The target was a ProQ/FINO family protein from Enterobacterales.

Target sequence: MQKLSKHWPGLFAGGQLRPLAIGVREQLFADVMQRALPLPRKEIRRCLKTLTQTETYLSSLTAGVACYNADGSVESLIPPEREAAAGLKLARVQTDKRKKQAAKAASVTENKELSHVNPETCRAGGDDGHRHVVRHGKCSR

Starting minibinder sequence: SSGFLSFDEMMRRLRRYLRRRLPPSQHALAISVAARFVRRALASGELLTGESVYDFADDVESEVEREVKRAARRSGGHQ

Predicted starting complex, target first:
């Protein structure tokens, strides 16, 4: 984030990445070359991947909202299919976050609950009792 | 046309885009890597849009770079 906001402040509003124009990567790559910025292409790809996979960014991709060029100008409006795709990614991110939090809580809850099986935690995992041979190292999918 | 792209539509766009970004010697590898990545994404339930073309292209370019470096290391025997 800090590397991108330093060189392309027009992509940010209030410290948050604005919805990006679809072709913004090409604009960044060309600008790096033209200005001889010390930013390898793979670092730009990594930064964009990290920032665009956040809940904050994915939730901002709403149909009809503007998306922006590297210079801060509006490129176009987000179409409904882009919102739908972002919604699925958002749901996945939220699910993975809940799995991590549940795994931590299960560790703490095991100490707190009776010495018997911890059925809410096991059943909350949902994957243990599956008819298919479900052998997980942890209750993750 | 519709809002989401099929495997074939995505590959057509990726092939066109990657041919502009990569030298001809890397095109066959890039298309092979792209097909693998797109197939995996569809299997996981991902919806593909025009934006997905650039996301896949980024991942493909990274993987091709890795494989080219690996092949060069085998050929040269030294760094």

All structures and binding effects described here were predicted by computation rather than measured.

In step 1, L47R was made in the starting design, which served as the initial template (the best design so far). Binder loop residue L47 had rested against target A84, A85 and L88. With this mutation, predicted affinity fell, and the template was kept. R47 retained only the contact with L88, suggesting that a charged side chain was a poor match for this nonpolar helical surface.

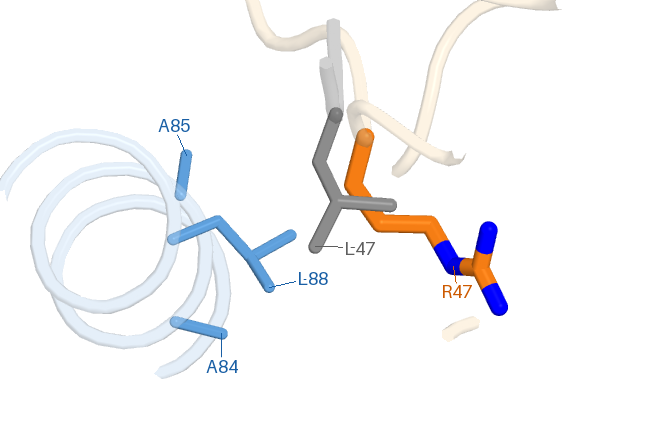
L47R is shown with target A84, A85 and L88, with the old side chain in gray, the new one in orange and target residues in blue. The close-ups each come from a single predicted structure, whose polar contacts are dashed; some don't hold up in repeat predictions, and the text doesn't count them.

Step 2 tested S62A in binder helix 3, where the serine had only grazed target R45. Predicted affinity was maintained, and the mutation was not adopted. A62 made no consistent target contact, so the hydroxyl probably contributed little in this template.

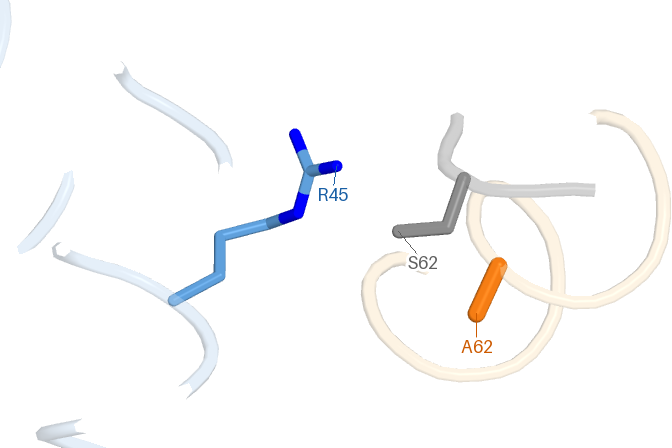
S62A is shown with target R45.

Step 3 introduced S44A in binder helix 2, at a serine in marginal contact with target R92. Relative to the template, the variant was predicted to be a roughly equivalent binder, and S44 was kept. The alanine likewise only brushed R92. Elsewhere, binder R21 and E51 gained packing against target F29 and I22, respectively, without evident benefit.

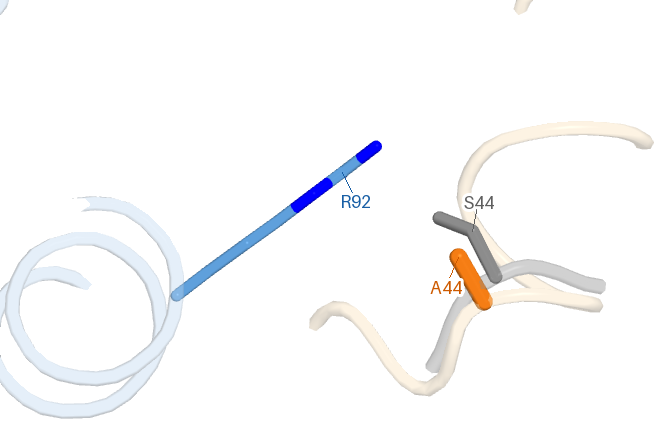
S44A is shown with target R92.

In step 4, L47M replaced the binder leucine that lay across target A84, A85 and L88. The modified binder's computed affinity fell, and L47 was retained. The variant could not be placed reliably on the target, so no contacts explained the result. Methionine is also hydrophobic, but its flexible, unbranched chain may have fitted the patch less well.

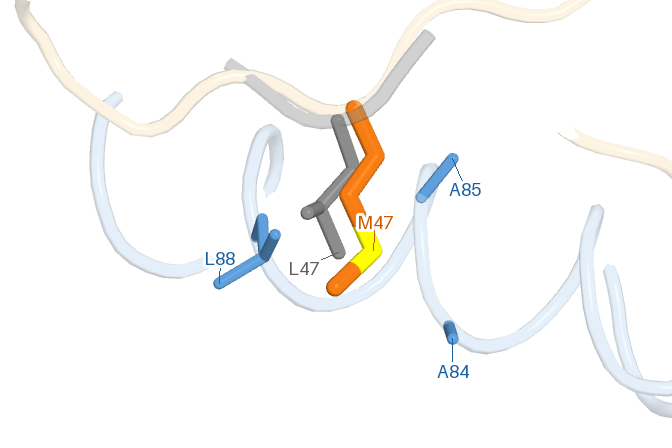
L47M is shown with target A84, A85 and L88.

Step 5 examined G3N, at a binder loop glycine that had scarcely reached target E81. Modelled affinity was about the same, and the template was unchanged. N3 packed against E81, but an added contact so near the binder's N terminus appeared to be worth little.

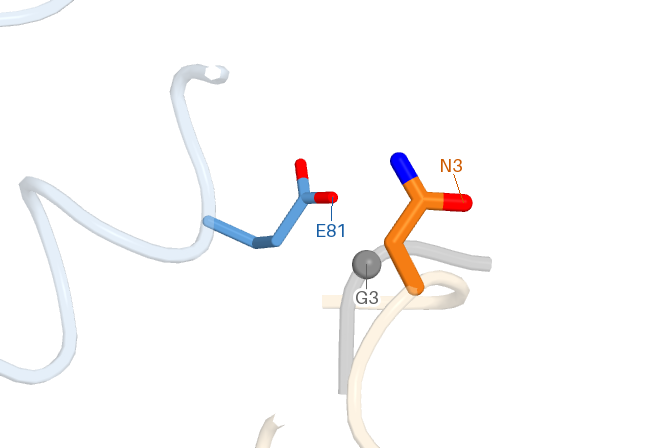
G3N is shown with target E81.

Step 6 made T49L, at a binder loop threonine that had leaned on target E81. The variant was predicted to be a poorer binder than the template and was set aside. Its binding mode was uncertain, leaving no contacts to interpret. Leucine may have been too long for the available space.

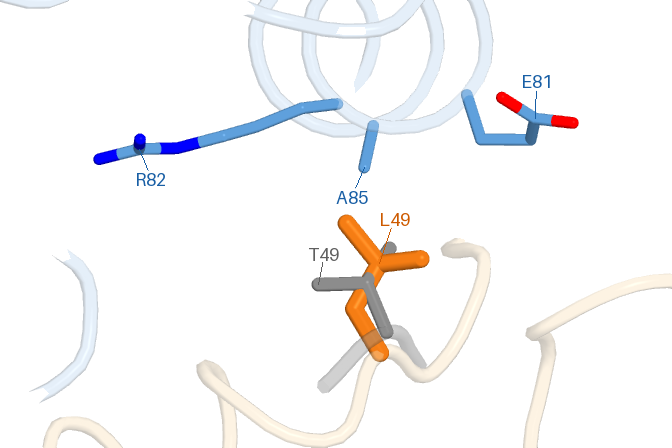
T49L is shown with target E81, R82 and A85.

In step 7, T49V altered the same threonine next to target E81. Through this mutation, predicted affinity rose, and the variant became the template. V49 preserved the E81 contact and also packed against target A85. Valine has nearly the shape of threonine, with a methyl in place of the hydroxyl, so it probably offered A85 a nonpolar partner without the extra length of leucine.

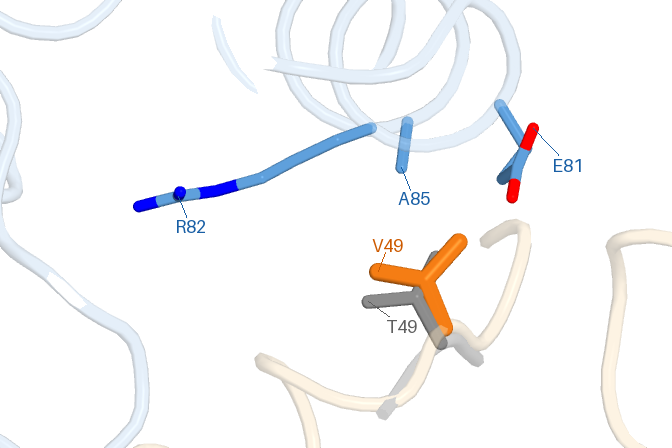
T49V is shown with target E81, R82 and A85.

Step 8 tested R21K in binder helix 1. The arginine had packed against target F29 while lying near the like charges of target R41 and R45. Predicted affinity worsened, and R21 was kept. K21 formed a salt bridge with target E26 and stayed near R41, but no longer packed against F29. Elsewhere, binder S44 gained a hydrogen bond to target R92, and binder K69 approached the similarly charged target K42. Losing contact with the aromatic ring may have cost more than the new polar interactions returned.

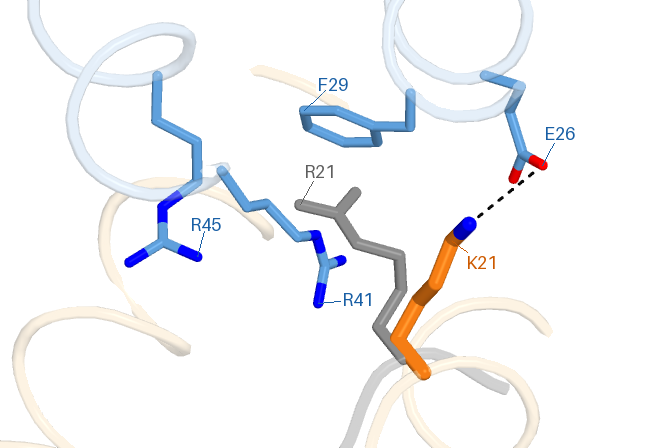
R21K is shown with target E26, F29, R41 and R45.

Step 9 introduced Y17L in binder helix 1, where the tyrosine had both packed against and hydrogen-bonded to target E26. Compared with the template, the variant was a better predicted binder, and Y17L was carried forward with T49V. L17 made only glancing contact with E26. Binder S44 gained a hydrogen bond to target R92, binder E51 packed against target I22, and binder R21 was no longer near target R45, although binder K69 came close to target K42. The leucine's own contacts did not explain the gain, which may have come from adjustments elsewhere in the interface.

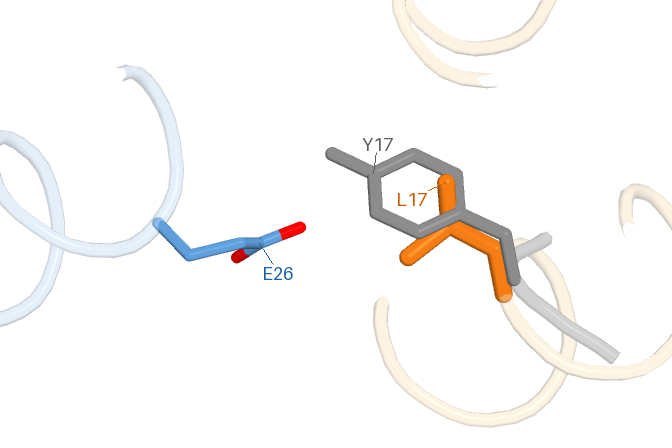
Y17L is shown with target E26.

In step 10, V49Q replaced the binder valine that sat against target E81 and A85. With this change, computed affinity fell sharply, and V49 was retained. No dependable bound arrangement emerged. Glutamine is both longer and more polar than valine, and together with T49L the result suggested a site suited to a compact, β-branched side chain.

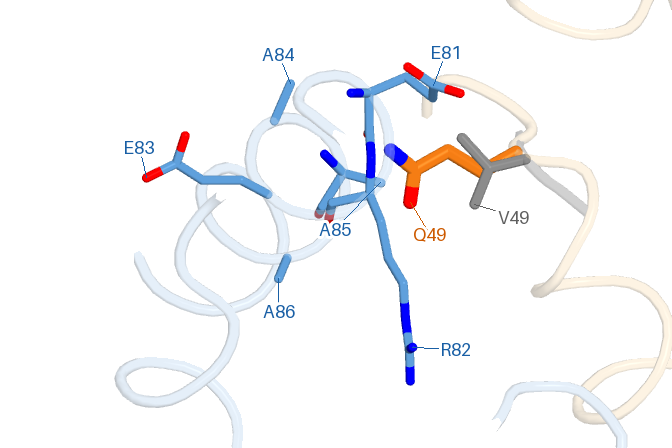
V49Q is laid onto the earlier design's pose, with target E81, R82, E83, A84, A85 and A86 drawn.

Step 11 examined D55E in binder helix 3, where the aspartate had formed salt bridges with target R25 and K89. Predicted affinity improved greatly, and the mutation joined the template. E55 paired with K89 alone. The hydrogen bond from binder S44 to target R92 was lost, as was the packing of binder E51 and Y54 against target R82 and R25, respectively. These losses offered no direct explanation for so large a gain. One possibility was that the extra methylene let the carboxylate meet K89 with better geometry.

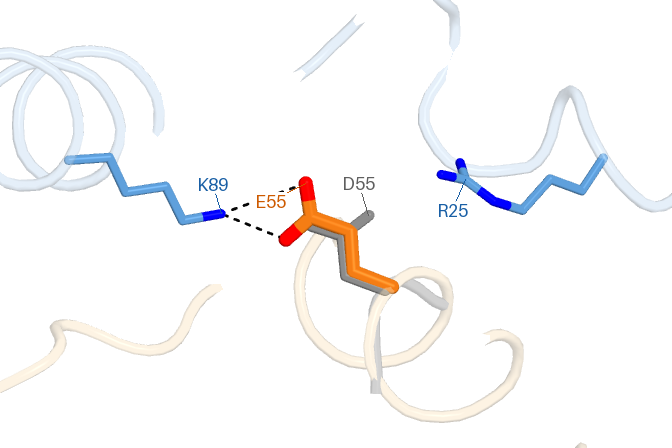
D55E is shown with target R25 and K89.

Step 12 made S62P, at a binder serine that in this template was hydrogen-bonded to target R45. Relative to the template, the variant was expected to bind more weakly, and it was dropped. P62 only skimmed R45, and binder E65 lost its salt bridge to that residue. Binder Y54 regained packing against target R25, and binder R21 moved clear of target R41. Because alanine had been tolerated earlier, distortion of helix 3 by proline seemed a likelier cause than removal of the hydroxyl, although S62A had been tested in a different template.

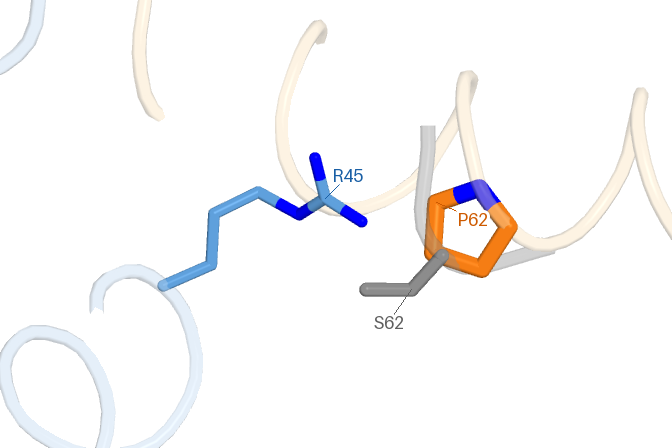
S62P is shown with target R45.

In step 13, D58K reversed a charge in binder helix 3. The aspartate had packed against target R25 and R45 and formed a salt bridge with R25. The modified binder's predicted affinity fell steeply, and D58 was kept. The complex could not be modelled with confidence, but a lysine beside these arginines would be expected to turn attraction into repulsion.

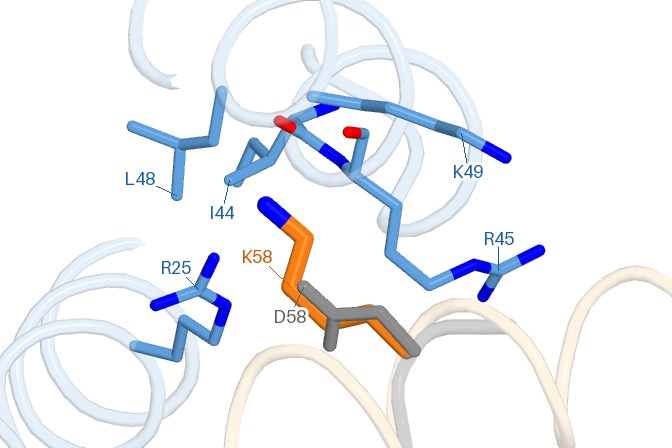
D58K is laid onto the earlier design's pose, with target R25, I44, R45, L48 and K49 drawn.

Step 14 tested R21N. In this template, binder R21 had formed a salt bridge with target E26 and lain against target F29, despite the nearby positive charges of target R25 and R41. Modelled affinity worsened greatly, and the template stood. N21 packed against and hydrogen-bonded to R41 but engaged neither E26 nor F29. Binder R20 took up a salt bridge with E26, and binder Y54 packed against R25. These new contacts apparently could not replace those made by the long, charged arginine.

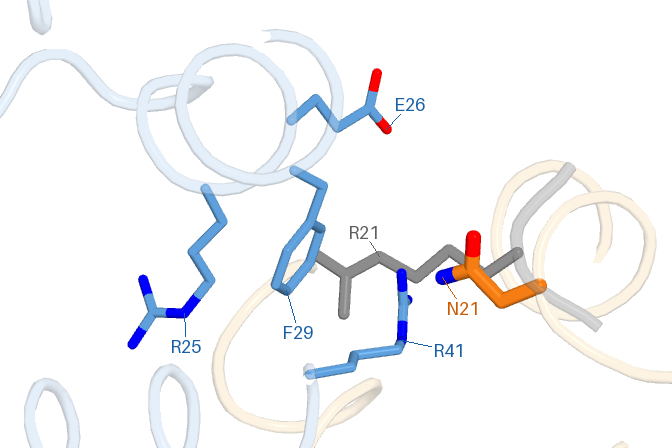
R21N is shown with target R25, E26, F29 and R41.

Step 15 introduced R21H, again replacing the binder arginine that contacted target E26 and F29. The variant was a poorer predicted binder than the template and was not retained. H21 packed against target F29 and R41 and hydrogen-bonded to E26 and R41, but formed no salt bridge. Preserved contact with E26 and F29 may explain why the penalty was smaller than for asparagine. Of the residues tried here, only arginine combined F29 packing with a full positive charge to complement E26.

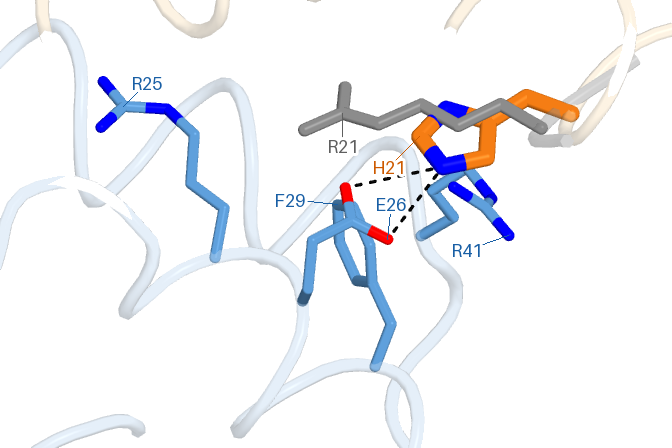
R21H is shown with target R25, E26, F29 and R41.

In step 16, K69N removed a positive charge in binder helix 3 that had lain near target K42. With this mutation, computed affinity held steady, and K69 remained in the template. N69 had no persistent contact with the target, and the result suggested that repulsion between the flexible lysines had been minor.

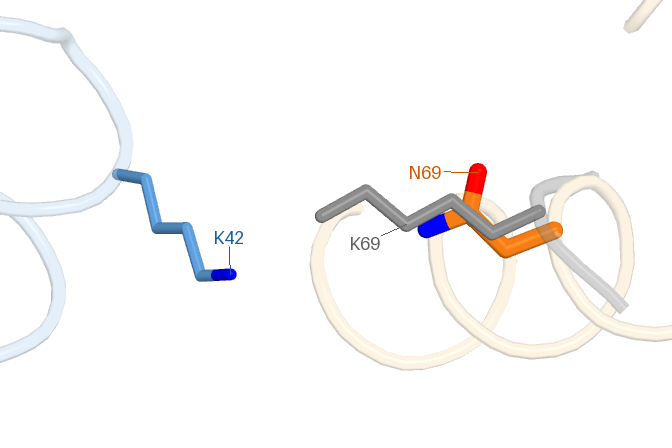
K69N is shown with target K42.

Step 17 examined G50S in binder helix 3, where the glycine had made faint contact with target loop residue I22. Predicted affinity was essentially maintained, and the mutation was not carried forward. S50 packed against I22, but a small polar side chain probably gained little from this hydrophobic neighbor.

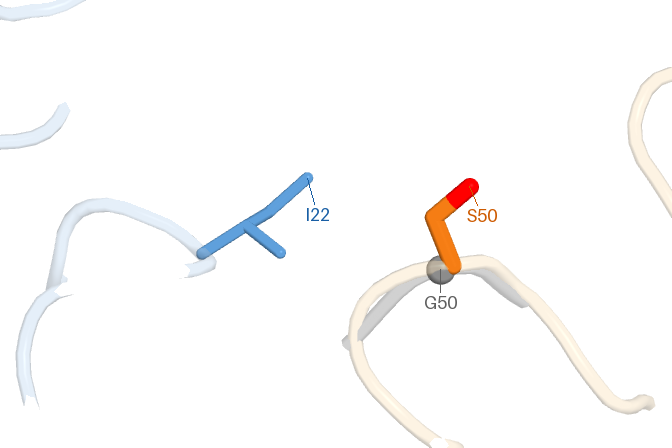
G50S is shown with target I22.

The best design in the series was Y17L/T49V/D55E. Its interface was modelled with confidence, and it was predicted to bind far better than the starting design.

Final sequence: SSGFLSFDEMMRRLRRLLRRRLPPSQHALAISVAARFVRRALASGELLVGESVYEFADDVESEVEREVKRAARRSGGHQ

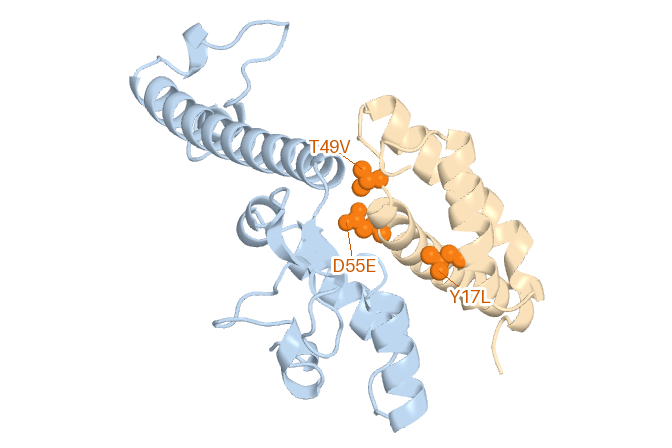
The whole final complex is shown with the target in pale blue, the binder in pale orange and the side chains of Y17L/T49V/D55E as orange spheres.

Overall, the predictions favored a binder that presented an acidic face of helix 3 to the target's basic residues. Binder E51 paired with target R82, E55 with target K89, D58 with target R25, D59 with target K49, E61 with target R41 and R45, and E65 with target R45. Of these positions, only 55 and 58 were varied: glutamate was strongly preferred to aspartate at 55, and aspartate to lysine at 58. On the same helix, Y54 packed against target I22, G23 and E26.

The predictions also favored closely fitting nonpolar side chains against the target helix bearing E81, A84, A85 and L88. Leucine served best at binder position 47 and valine at 49, accompanied by F4, which was not varied. In binder helix 1, leucine was preferred to tyrosine at 17, and arginine was preferred at 21, where it reached both target E26 and F29.

The mutations tried at binder positions 3, 44, 50 and 69 made little predicted difference. The predictions argued against arginine or methionine at 47, longer side chains at 49, lysine, histidine or especially asparagine at 21, a positive charge at 58, and proline within the acidic helix at 62.